# Substitutions in a minibinder against an archaeal HEAT repeat domain-containing protein

Target sequence: MNKADAKNLLLEEMEEAFYRKDVEYFKALLKHEDFDIRARAVCILVEIAEGEDAVEPICDVLLNDPNALVRHEAAFSLGQMGYAKAVDALISAMLKDDSPFVRHEAAIALGVIGSESARRALIQALNDESKEVRESAEIALVNLDYLAYSRQKGSSSVNSRFARLTGG

Starting binder: MSFKEIAFGDRYYLSVVAKVKFNYERGEPVEEEVVEYVEEMGEHPEDYSEPVRDLLEEALELIEQ

Predicted structure:
């Protein structure tokens, strides 16, 4: 069996596992040798995992994957999932990742999640050497300000979806 | 969303190609495996949507410099 046939068999297996919602199968694929399989597994986990089940594994990808594209996809996915559990990993990536491609995406994700606990780190990111990181941090801070303002006005149901639209 | 839309949608391919373009424009290194992946995409551009093909062409020009 050549490499193309083996990849096609893997993709068929992945499709079957997707429709089964086999979260453990895709968590295992986060360790695959091919970066594109790891990145796709991150994207799939966002869709099929229940609640916070995929948050820790995707945070581990964000902090440890050797490939910056895969780390970027992890940051994007954590923002899409929207759980505060991801905030510490996203702050670490935003401030410490070698790739400005990853750092700016982590800043966006923090803005989408909208946790006040990220504010101090976002202010620090305003000094990043990358214009994209600085701009992403500015947008995220605007979203945090909007959420804080909305709480001050007595809103008991600030819609984080609105915050994501304005921060994204 | 379907498996195809999540795993093989425009957003994913745009992200891959954008990473290469982003890094080349800044003079930053790109992982060899990602460059090879984008070069392989360029062998069959008809497999991708027009927005993906447009960005792919830009990235391939940067790689060739």
């Amino acid at each position: 069996m050549n490499k193309a046939d083996a990849k096609n068999l893997l993709l068929e297996e992945m499709e079957e596992a997707f429709y089964r919602k086999d979260v453990e199968y895709f968590k295992a694929l986060l360790k695959h040798e091919d970066f594109d399989i790891r990145a796709r597994a991150v994207c799939i986990l966002v869709e099929i995992a229940e609640g916070e089940d995929a948050v820790e594994p995707i945070c581990d990808v964000l902090l440890n994957d050797p490939n910056a594209l895969v780390r970027h996809e992890a940051a994007f996915s954590l923002g899409q999932m929207g759980y505060a559990k991801a905030v510490d990993a996203l702050i670490s990536a935003m401030l410490k990742d070698d790739s400005p491609f990853v750092r700016h995406e982590a800043a966006i994700a923090l803005g989408v999640i909208g946790s006040e606990s990220a504010r101090r780190a976002l202010i620090q990111a305003l000094n990043d050497e990358s214009k994209e990181v600085r701009e992403s941090a500015e947008i995220a801070l605007v979203n945090l300000d909007y959420l804080a303002y909305s709480r001050q006005k007595g809103s008991s149901s600030v819609n984080s979806r609105f915050a994501r639209l304005t921060g994204g | 969303m379907s498996f195809k839309e999540i795993a093989f949608g425009d957003r994913y391919y745009l992200s891959v190609v954008a990473k290469v373009k982003f890094n080349y424009e800044r003079g930053e290194p790109v992982e060899e495996e990602v460059v090879e992946y984008v070069e392989e995409m360029g062998e069959h551009p008809e497999d991708y949507s027009e927005p993906v093909r447009d960005l792919l062409e830009e990235a391939l020009e940067l790689i060739e410099q």

Every structure here, and every gain, loss or tie in binding, is a computational estimate rather than a measurement.

## I to L at position 6

The short version for I to L at position 6: likely worse binding than the starting binder, which is our template. In the binder's first helix, I6 rests against target F18, C43, I44 and E47. Leucine keeps three of these but misses F18, and binder Y12 loses target A39. The two side chains are equal in size, so shape probably matters here. I6 stays.

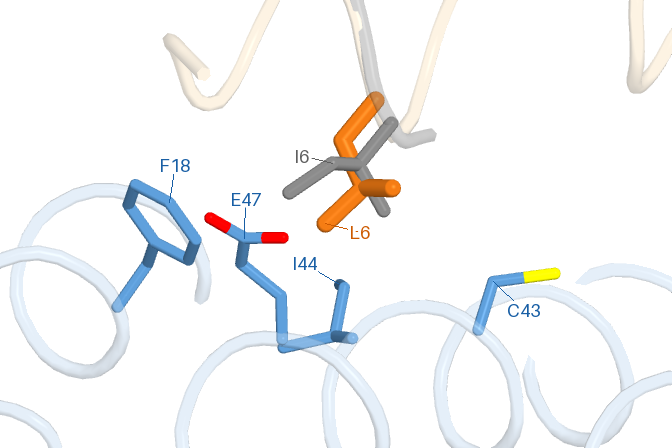
I to L at position 6, with the old side chain in gray, the new one in orange, and target F18, C43, I44 and E47 in blue. Each close-up shows one of several predicted models, with close polar atoms joined by dashes; the description keeps to bonds found in a majority of the models.

## E to F at position 33

The E to F mutant at position 33 is predicted to underperform the template badly. E33, in the binder's third helix, lies against target F35 and hydrogen bonds to target N67. A phenyl ring might seem a good partner for F35, but it cannot make that bond. No reliable binding pose emerges, and E33 is kept.

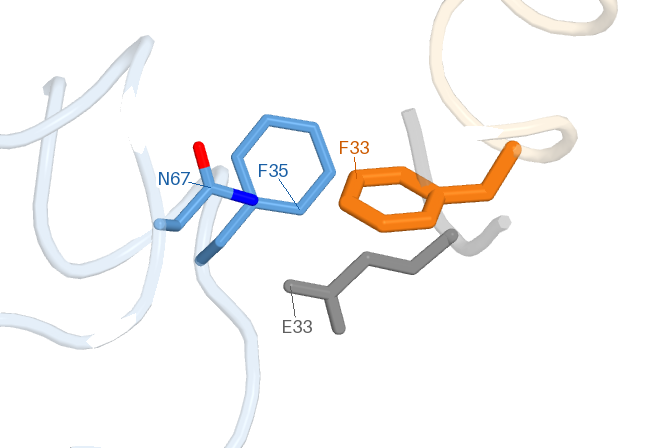
E to F at position 33, with target F35 and N67.

## A to V at position 7

What is modeled here is A to V at position 7, and it appears to enhance binding. A7, in the first helix, holds target R40 only through a backbone hydrogen bond. Valine keeps the bond and adds side-chain packing on target R40 and I44, although binder F8 gives up its own contact with R40. The extra methyl groups plausibly fill space that alanine leaves open. This mutant becomes the template.

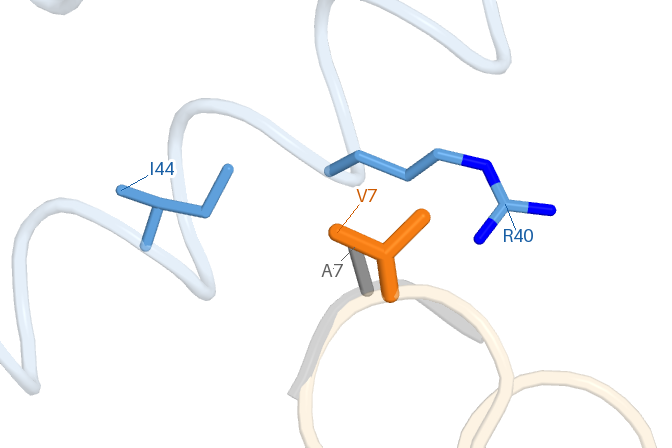
A to V at position 7, with target R40 and I44.

## F to W at position 22

The predicted effect of F to W at position 22 is neutral. From the second helix, F22 covers target P100, F101 and E132. Tryptophan covers the same patch and also reaches target H104. Either aromatic seems to serve, so the template keeps F22.

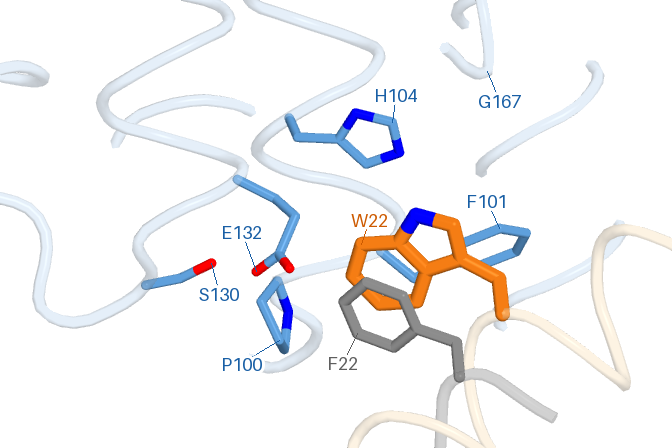
F to W at position 22, with target P100, F101, H104, S130, E132 and G167.

## E to L at position 33

As far as predicted binding goes, E to L at position 33 is very detrimental. As with phenylalanine, the binder cannot be placed on the target with confidence. Neither hydrophobic residue can hydrogen bond to target N67, which suggests that covering target F35 is only part of glutamate's job. E33 remains.

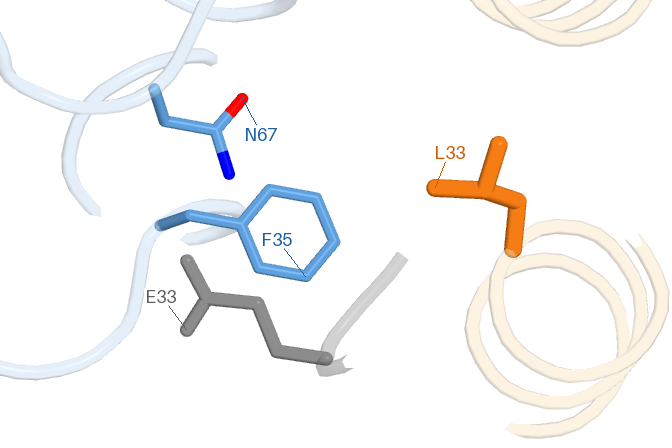
E to L at position 33, with the mutant overlaid on the template's pose beside target F35 and N67.

## S to H at position 15 and E to Q at position 31

In short, S to H at position 15 with E to Q at position 31 likely means worse binding. In the template, S15 of the second helix hydrogen bonds to target H72 and E73. Histidine keeps only the E73 bond, while pressing against H72, E73 and F76. In the binder's loop, Q31 retains glutamate's contact with target N67 and its bond to the A68 backbone, and adds one to the P66 backbone. Binder Y13 also gains a bond to target R40.

Histidine may crowd the site, but the two substitutions can't be judged separately. Neither is kept.

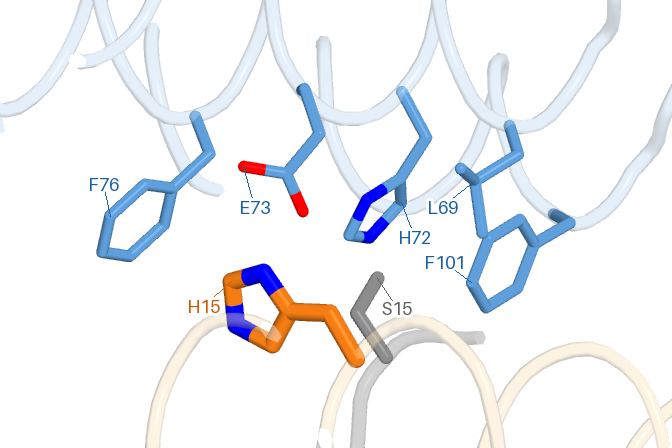
S to H at position 15, with target L69, H72, E73, F76 and F101.

## Y to T at position 13

The Y to T mutant at position 13 is expected to underperform the template. Y13, in the second helix, only grazes target R40, and threonine makes no consistent contact. So small a loss doesn't really explain the result, though threonine's weaker preference for helices could contribute. Y13 stays.

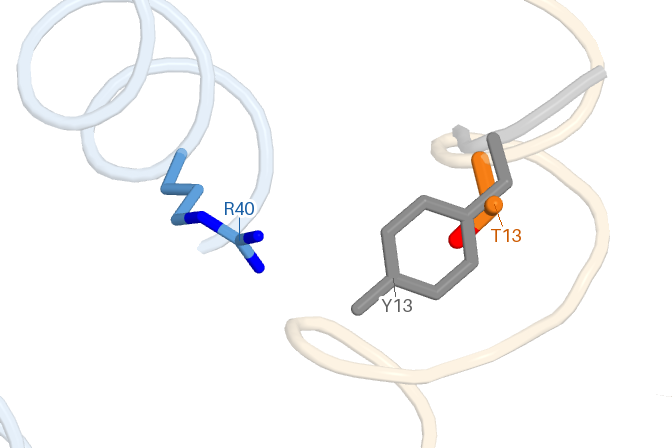
Y to T at position 13, with target R40.

## F to L at position 3

Modeling F to L at position 3 suggests that it severely impairs binding. F3, in the first helix, nestles among target M14, E15, F18, Y19 and I44, and its backbone hydrogen bonds to Y19. Leucine holds only E15 and F18.

The changes spread: binder R11, V16 and F22 lose target F76, L69 and P100 respectively, while binder K19 picks up target H72 and a salt bridge to E73. The ring looks like an anchor that helps seat the whole binder, and the template keeps it.

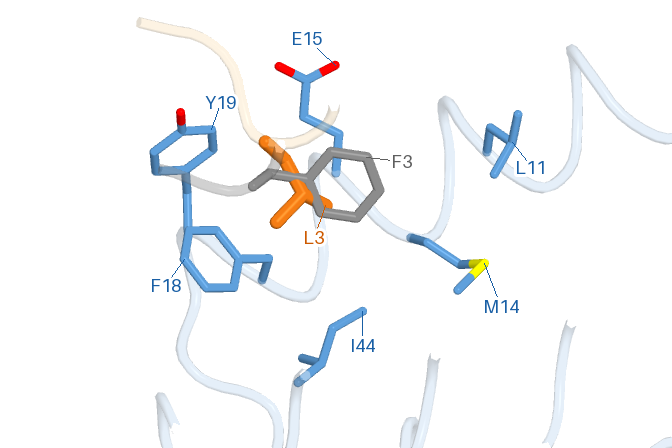
F to L at position 3, with target L11, M14, E15, F18, Y19 and I44.

## V to L at position 7

The computed effect of V to L at position 7 is neutral. Leucine reproduces valine's backbone bond to target R40 and its packing on R40 and I44, and binder Y13 gains a bond to R40. Valine apparently already supplies the bulk this spot rewards, so it stays.

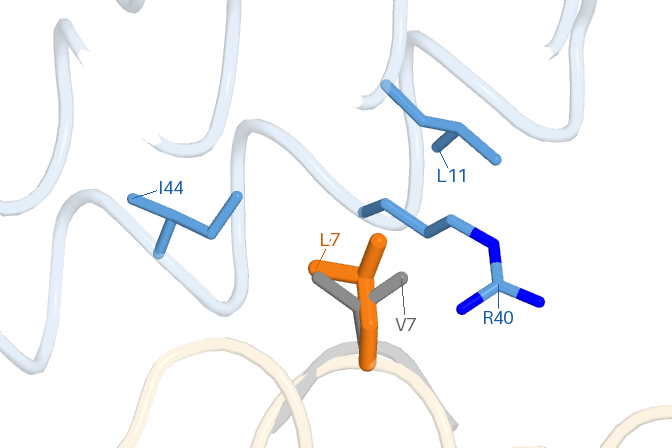
V to L at position 7, with target L11, R40 and I44.

## S to V at position 15

For predicted binding, S to V at position 15 is highly detrimental. Serine's hydroxyl bonds to target H72 and E73, whereas the valine mutant has no dependable pose. A branched, nonpolar side chain probably fits poorly against these polar groups. S15 is retained.

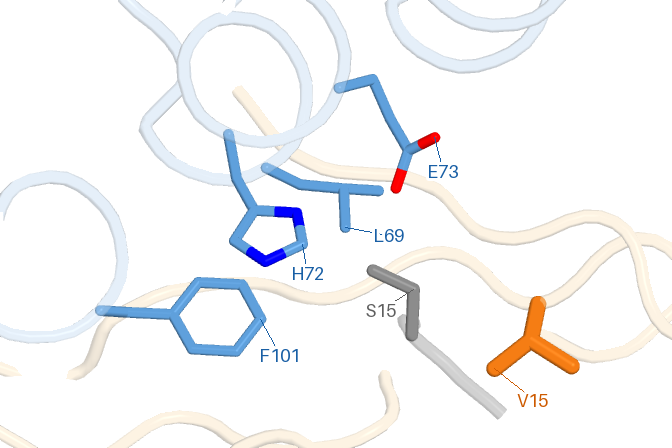
S to V at position 15, with the mutant overlaid on the template's pose beside target L69, H72, E73 and F101.

## Y to W at position 12 and R to Y at position 26

The short version for Y to W at position 12 plus R to Y at position 26: likely no change in binding. Both sit in the second helix. Y12 lies on target A39 and R40, and tryptophan extends that footprint to F35, D36, L69 and E73. R26 forms a salt bridge with target E132. Tyrosine replaces it with packing on P100, S130 and E132, plus hydrogen bonds to S130 and the E132 backbone. Binder F22 also reaches target H104.

The broader contact brings no net gain, though one substitution could be offsetting the other. The template is unchanged.

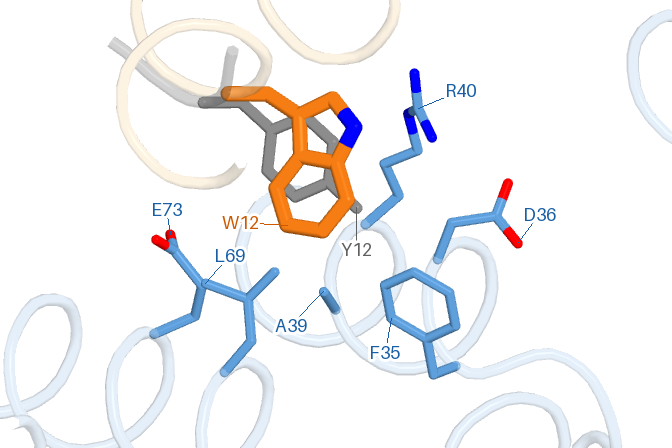
Y to W at position 12, with target F35, D36, A39, R40, L69 and E73.

## R to K at position 11

The R to K mutant at position 11 is predicted to bind less well than the template. R11, in the second helix, forms a salt bridge with target E73 and leans on target F76. Lysine keeps the F76 contact but loses the bridge despite its positive charge. Arginine's longer reach and broad guanidinium group are probably needed to engage both, so R11 stays.

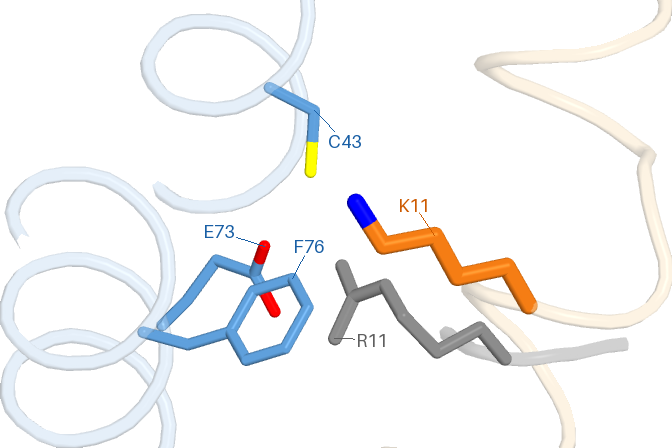
R to K at position 11, with target C43, E73 and F76.

## S to T at position 15 and E to R at position 33

What is modeled here is S to T at position 15 with E to R at position 33, and the pair appears to impair binding greatly. Threonine has a hydroxyl, yet it loses serine's bonds and merely brushes target L69, H72, E73 and F101. R33 still lies on target F35 but trades the N67 hydrogen bond for a salt bridge to target D34. Either loss could be responsible, since both positions also suffer under single substitutions. The pair is dropped.

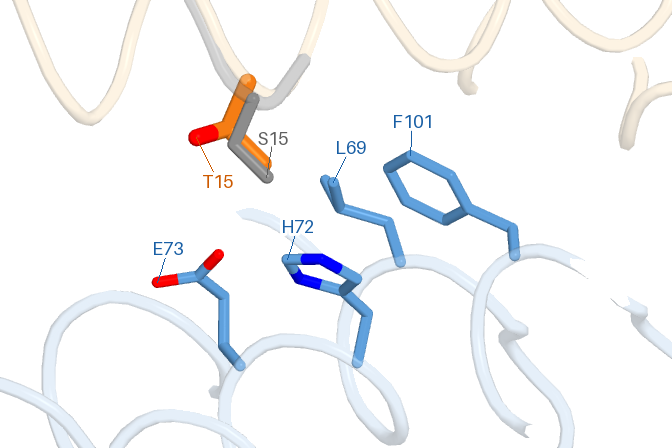
S to T at position 15, with target L69, H72, E73 and F101.

## F to H at position 3 and V to Y at position 7

The predicted effect of F to H at position 3 with V to Y at position 7 is strongly negative. Histidine leaves phenylalanine's hydrophobic site, keeping just a faint contact with target Y19. Tyrosine lies on target F18 and I44 but loses R40, including the backbone bond.

Binder I6 also loses target F18 and C43, and binder M1 loses its backbone bond to target E47, while binder Y12 gains target D36. The first helix seems to be unseated, though the blame can't be divided. Neither substitution is kept.

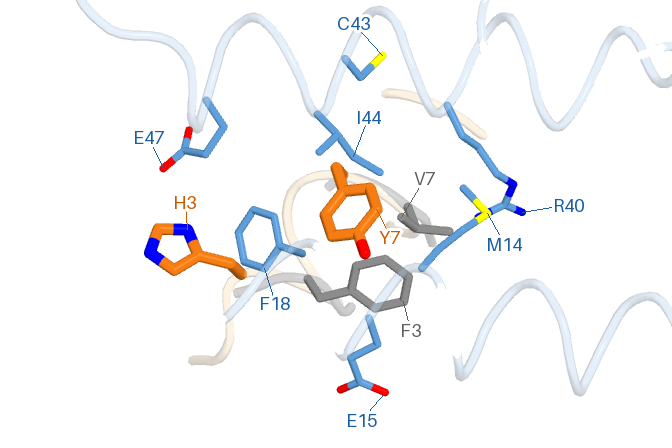
F to H at position 3 and V to Y at position 7, with target M14, E15, F18, R40, C43, I44 and E47.

## R to E at position 11

As far as modeled binding goes, R to E at position 11 is detrimental. Glutamate loses both the salt bridge to target E73 and the contact with F76, and like charges presumably repel. Binder F22 and R26 gain packing on target H104 and E132 respectively, which apparently doesn't compensate. As with lysine, the bridge is gone, and R11 is kept.

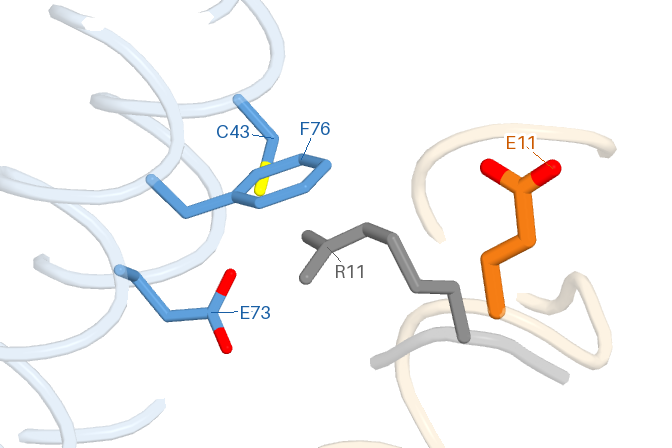
R to E at position 11, with target C43, E73 and F76.

## F to W at position 22 and Y to F at position 37

In short, F to W at position 22 with Y to F at position 37 likely leaves binding unchanged. W22 again adds target H104. In the third helix, F37 keeps tyrosine's packing on target F35 and D36 but lacks the hydroxyl that bonds to target R40.

Elsewhere, binder Y12 swaps target A39 for a bond to the D36 backbone, binder S15 loses its bond to target E73, and binder K19 gains target H72 and a salt bridge to E73. Since W22 alone is neutral, the Y37 hydroxyl looks dispensable. The template stands.

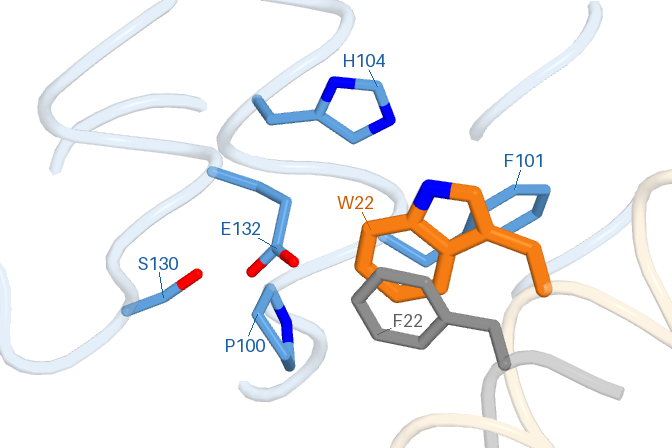
F to W at position 22, with target P100, F101, H104, S130 and E132.

## F to K at position 22

The F to K mutant at position 22 is predicted to fall far short of the template. Lysine might be expected to pair with target E132, but it hardly reaches it and gives up P100 and F101. Binder Y12, S15 and K19 lose their holds on target A39, E73 and L69 respectively, while new hydrogen bonds link binder Y13 to target R40 and binder K19 to target H72 and H104. Given that tryptophan is tolerated, this patch probably needs a broad aromatic face. F22 stays.

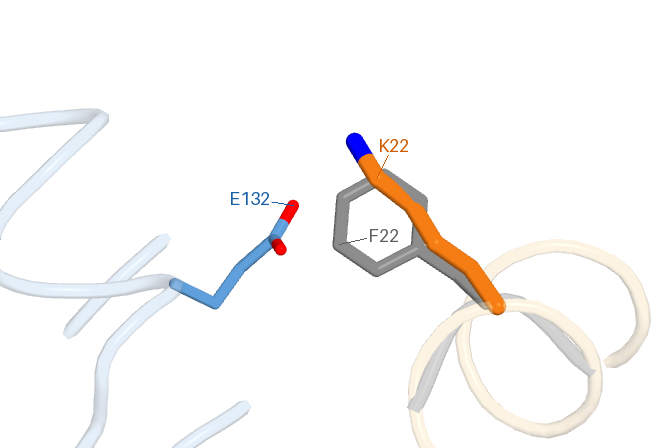
F to K at position 22, with the template overlaid on the mutant's pose beside target E132.

## F to Y at position 3 and A to S at position 18

Modeling F to Y at position 3 with A to S at position 18 suggests enhanced binding. Tyrosine preserves all of phenylalanine's contacts and adds a hydrogen bond to the backbone of target L11. In the second helix, S18 only skims target F101, just as alanine does. Binder F8 regains target R40. The new bond is the more obvious explanation, but neither substitution is tested alone. Both enter the template.

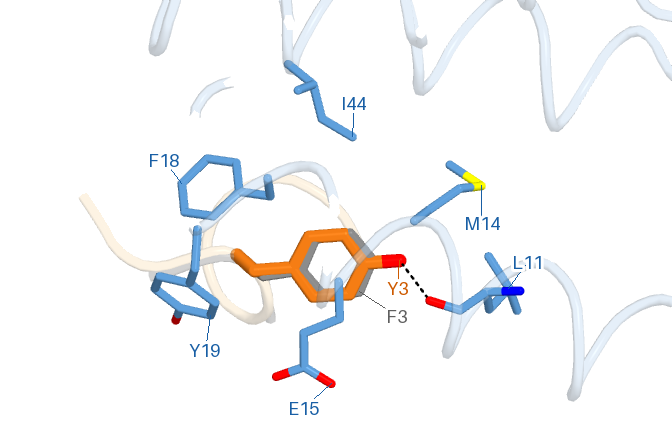
F to Y at position 3, with target L11, M14, E15, F18, Y19 and I44.

## K to Y at position 19

The predicted effect of K to Y at position 19 is positive. From the second helix, lysine and tyrosine both touch target A68, L69 and F101, so the partners alone don't explain the gain. An aromatic ring plausibly suits this nonpolar patch better than a flexible, charged chain. Binder E28, in the loop, also gains contact with target P100. This mutant becomes the template.

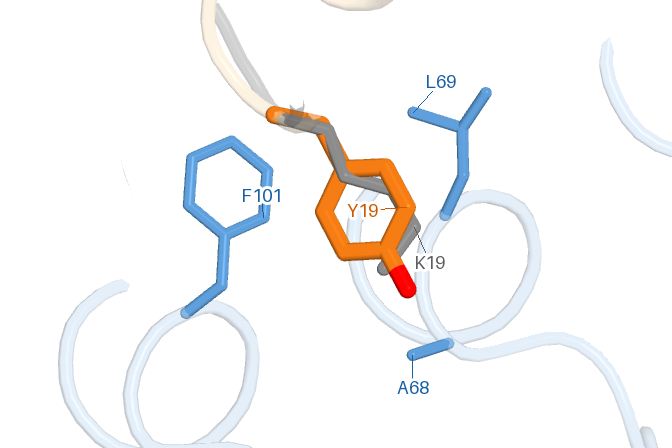
K to Y at position 19, with target A68, L69 and F101.

## The final design

The best design overall carries F to Y at position 3, A to V at position 7, A to S at position 18 and K to Y at position 19. It is predicted to bind far better than the starting binder, and its interface is modeled with confidence.

Final binder: MSYKEIVFGDRYYLSVVSYVKFNYERGEPVEEEVVEYVEEMGEHPEDYSEPVRDLLEEALELIEQ

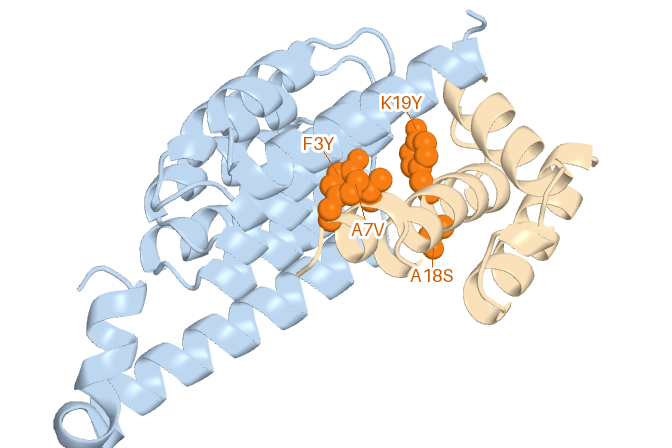
The final complex, with the target in pale blue, the binder in pale orange, and the side chains that differ from the start as orange spheres.

## What this target wants from a binder

In the binder's first helix, the predictions favor tyrosine or phenylalanine at position 3, filling the site around target M14, F18, Y19 and I44. They prefer isoleucine to leucine at position 6, and valine or leucine to alanine at position 7.

In the second helix, they favor arginine at position 11 for target E73 and F76, and a small, polar serine at position 15 beside target H72 and E73. Aromatics suit the nonpolar surface beyond: tyrosine at position 19 over target A68, L69 and F101, and phenylalanine or tryptophan at position 22 over target P100 and F101. Tyrosine is also preferred to threonine at position 13, for unclear reasons. In the third helix, glutamate is favored at position 33, where it both covers target F35 and bonds to N67.

The predictions argue most strongly against losing the ring at position 3 or 22, and against hydrophobic replacements at position 15 or 33. Even conservative swaps at positions 6 and 11 are disfavored. Extra contact is no guarantee either, as the mutants with tryptophan at position 12 or 22 touch more of the target without any predicted gain.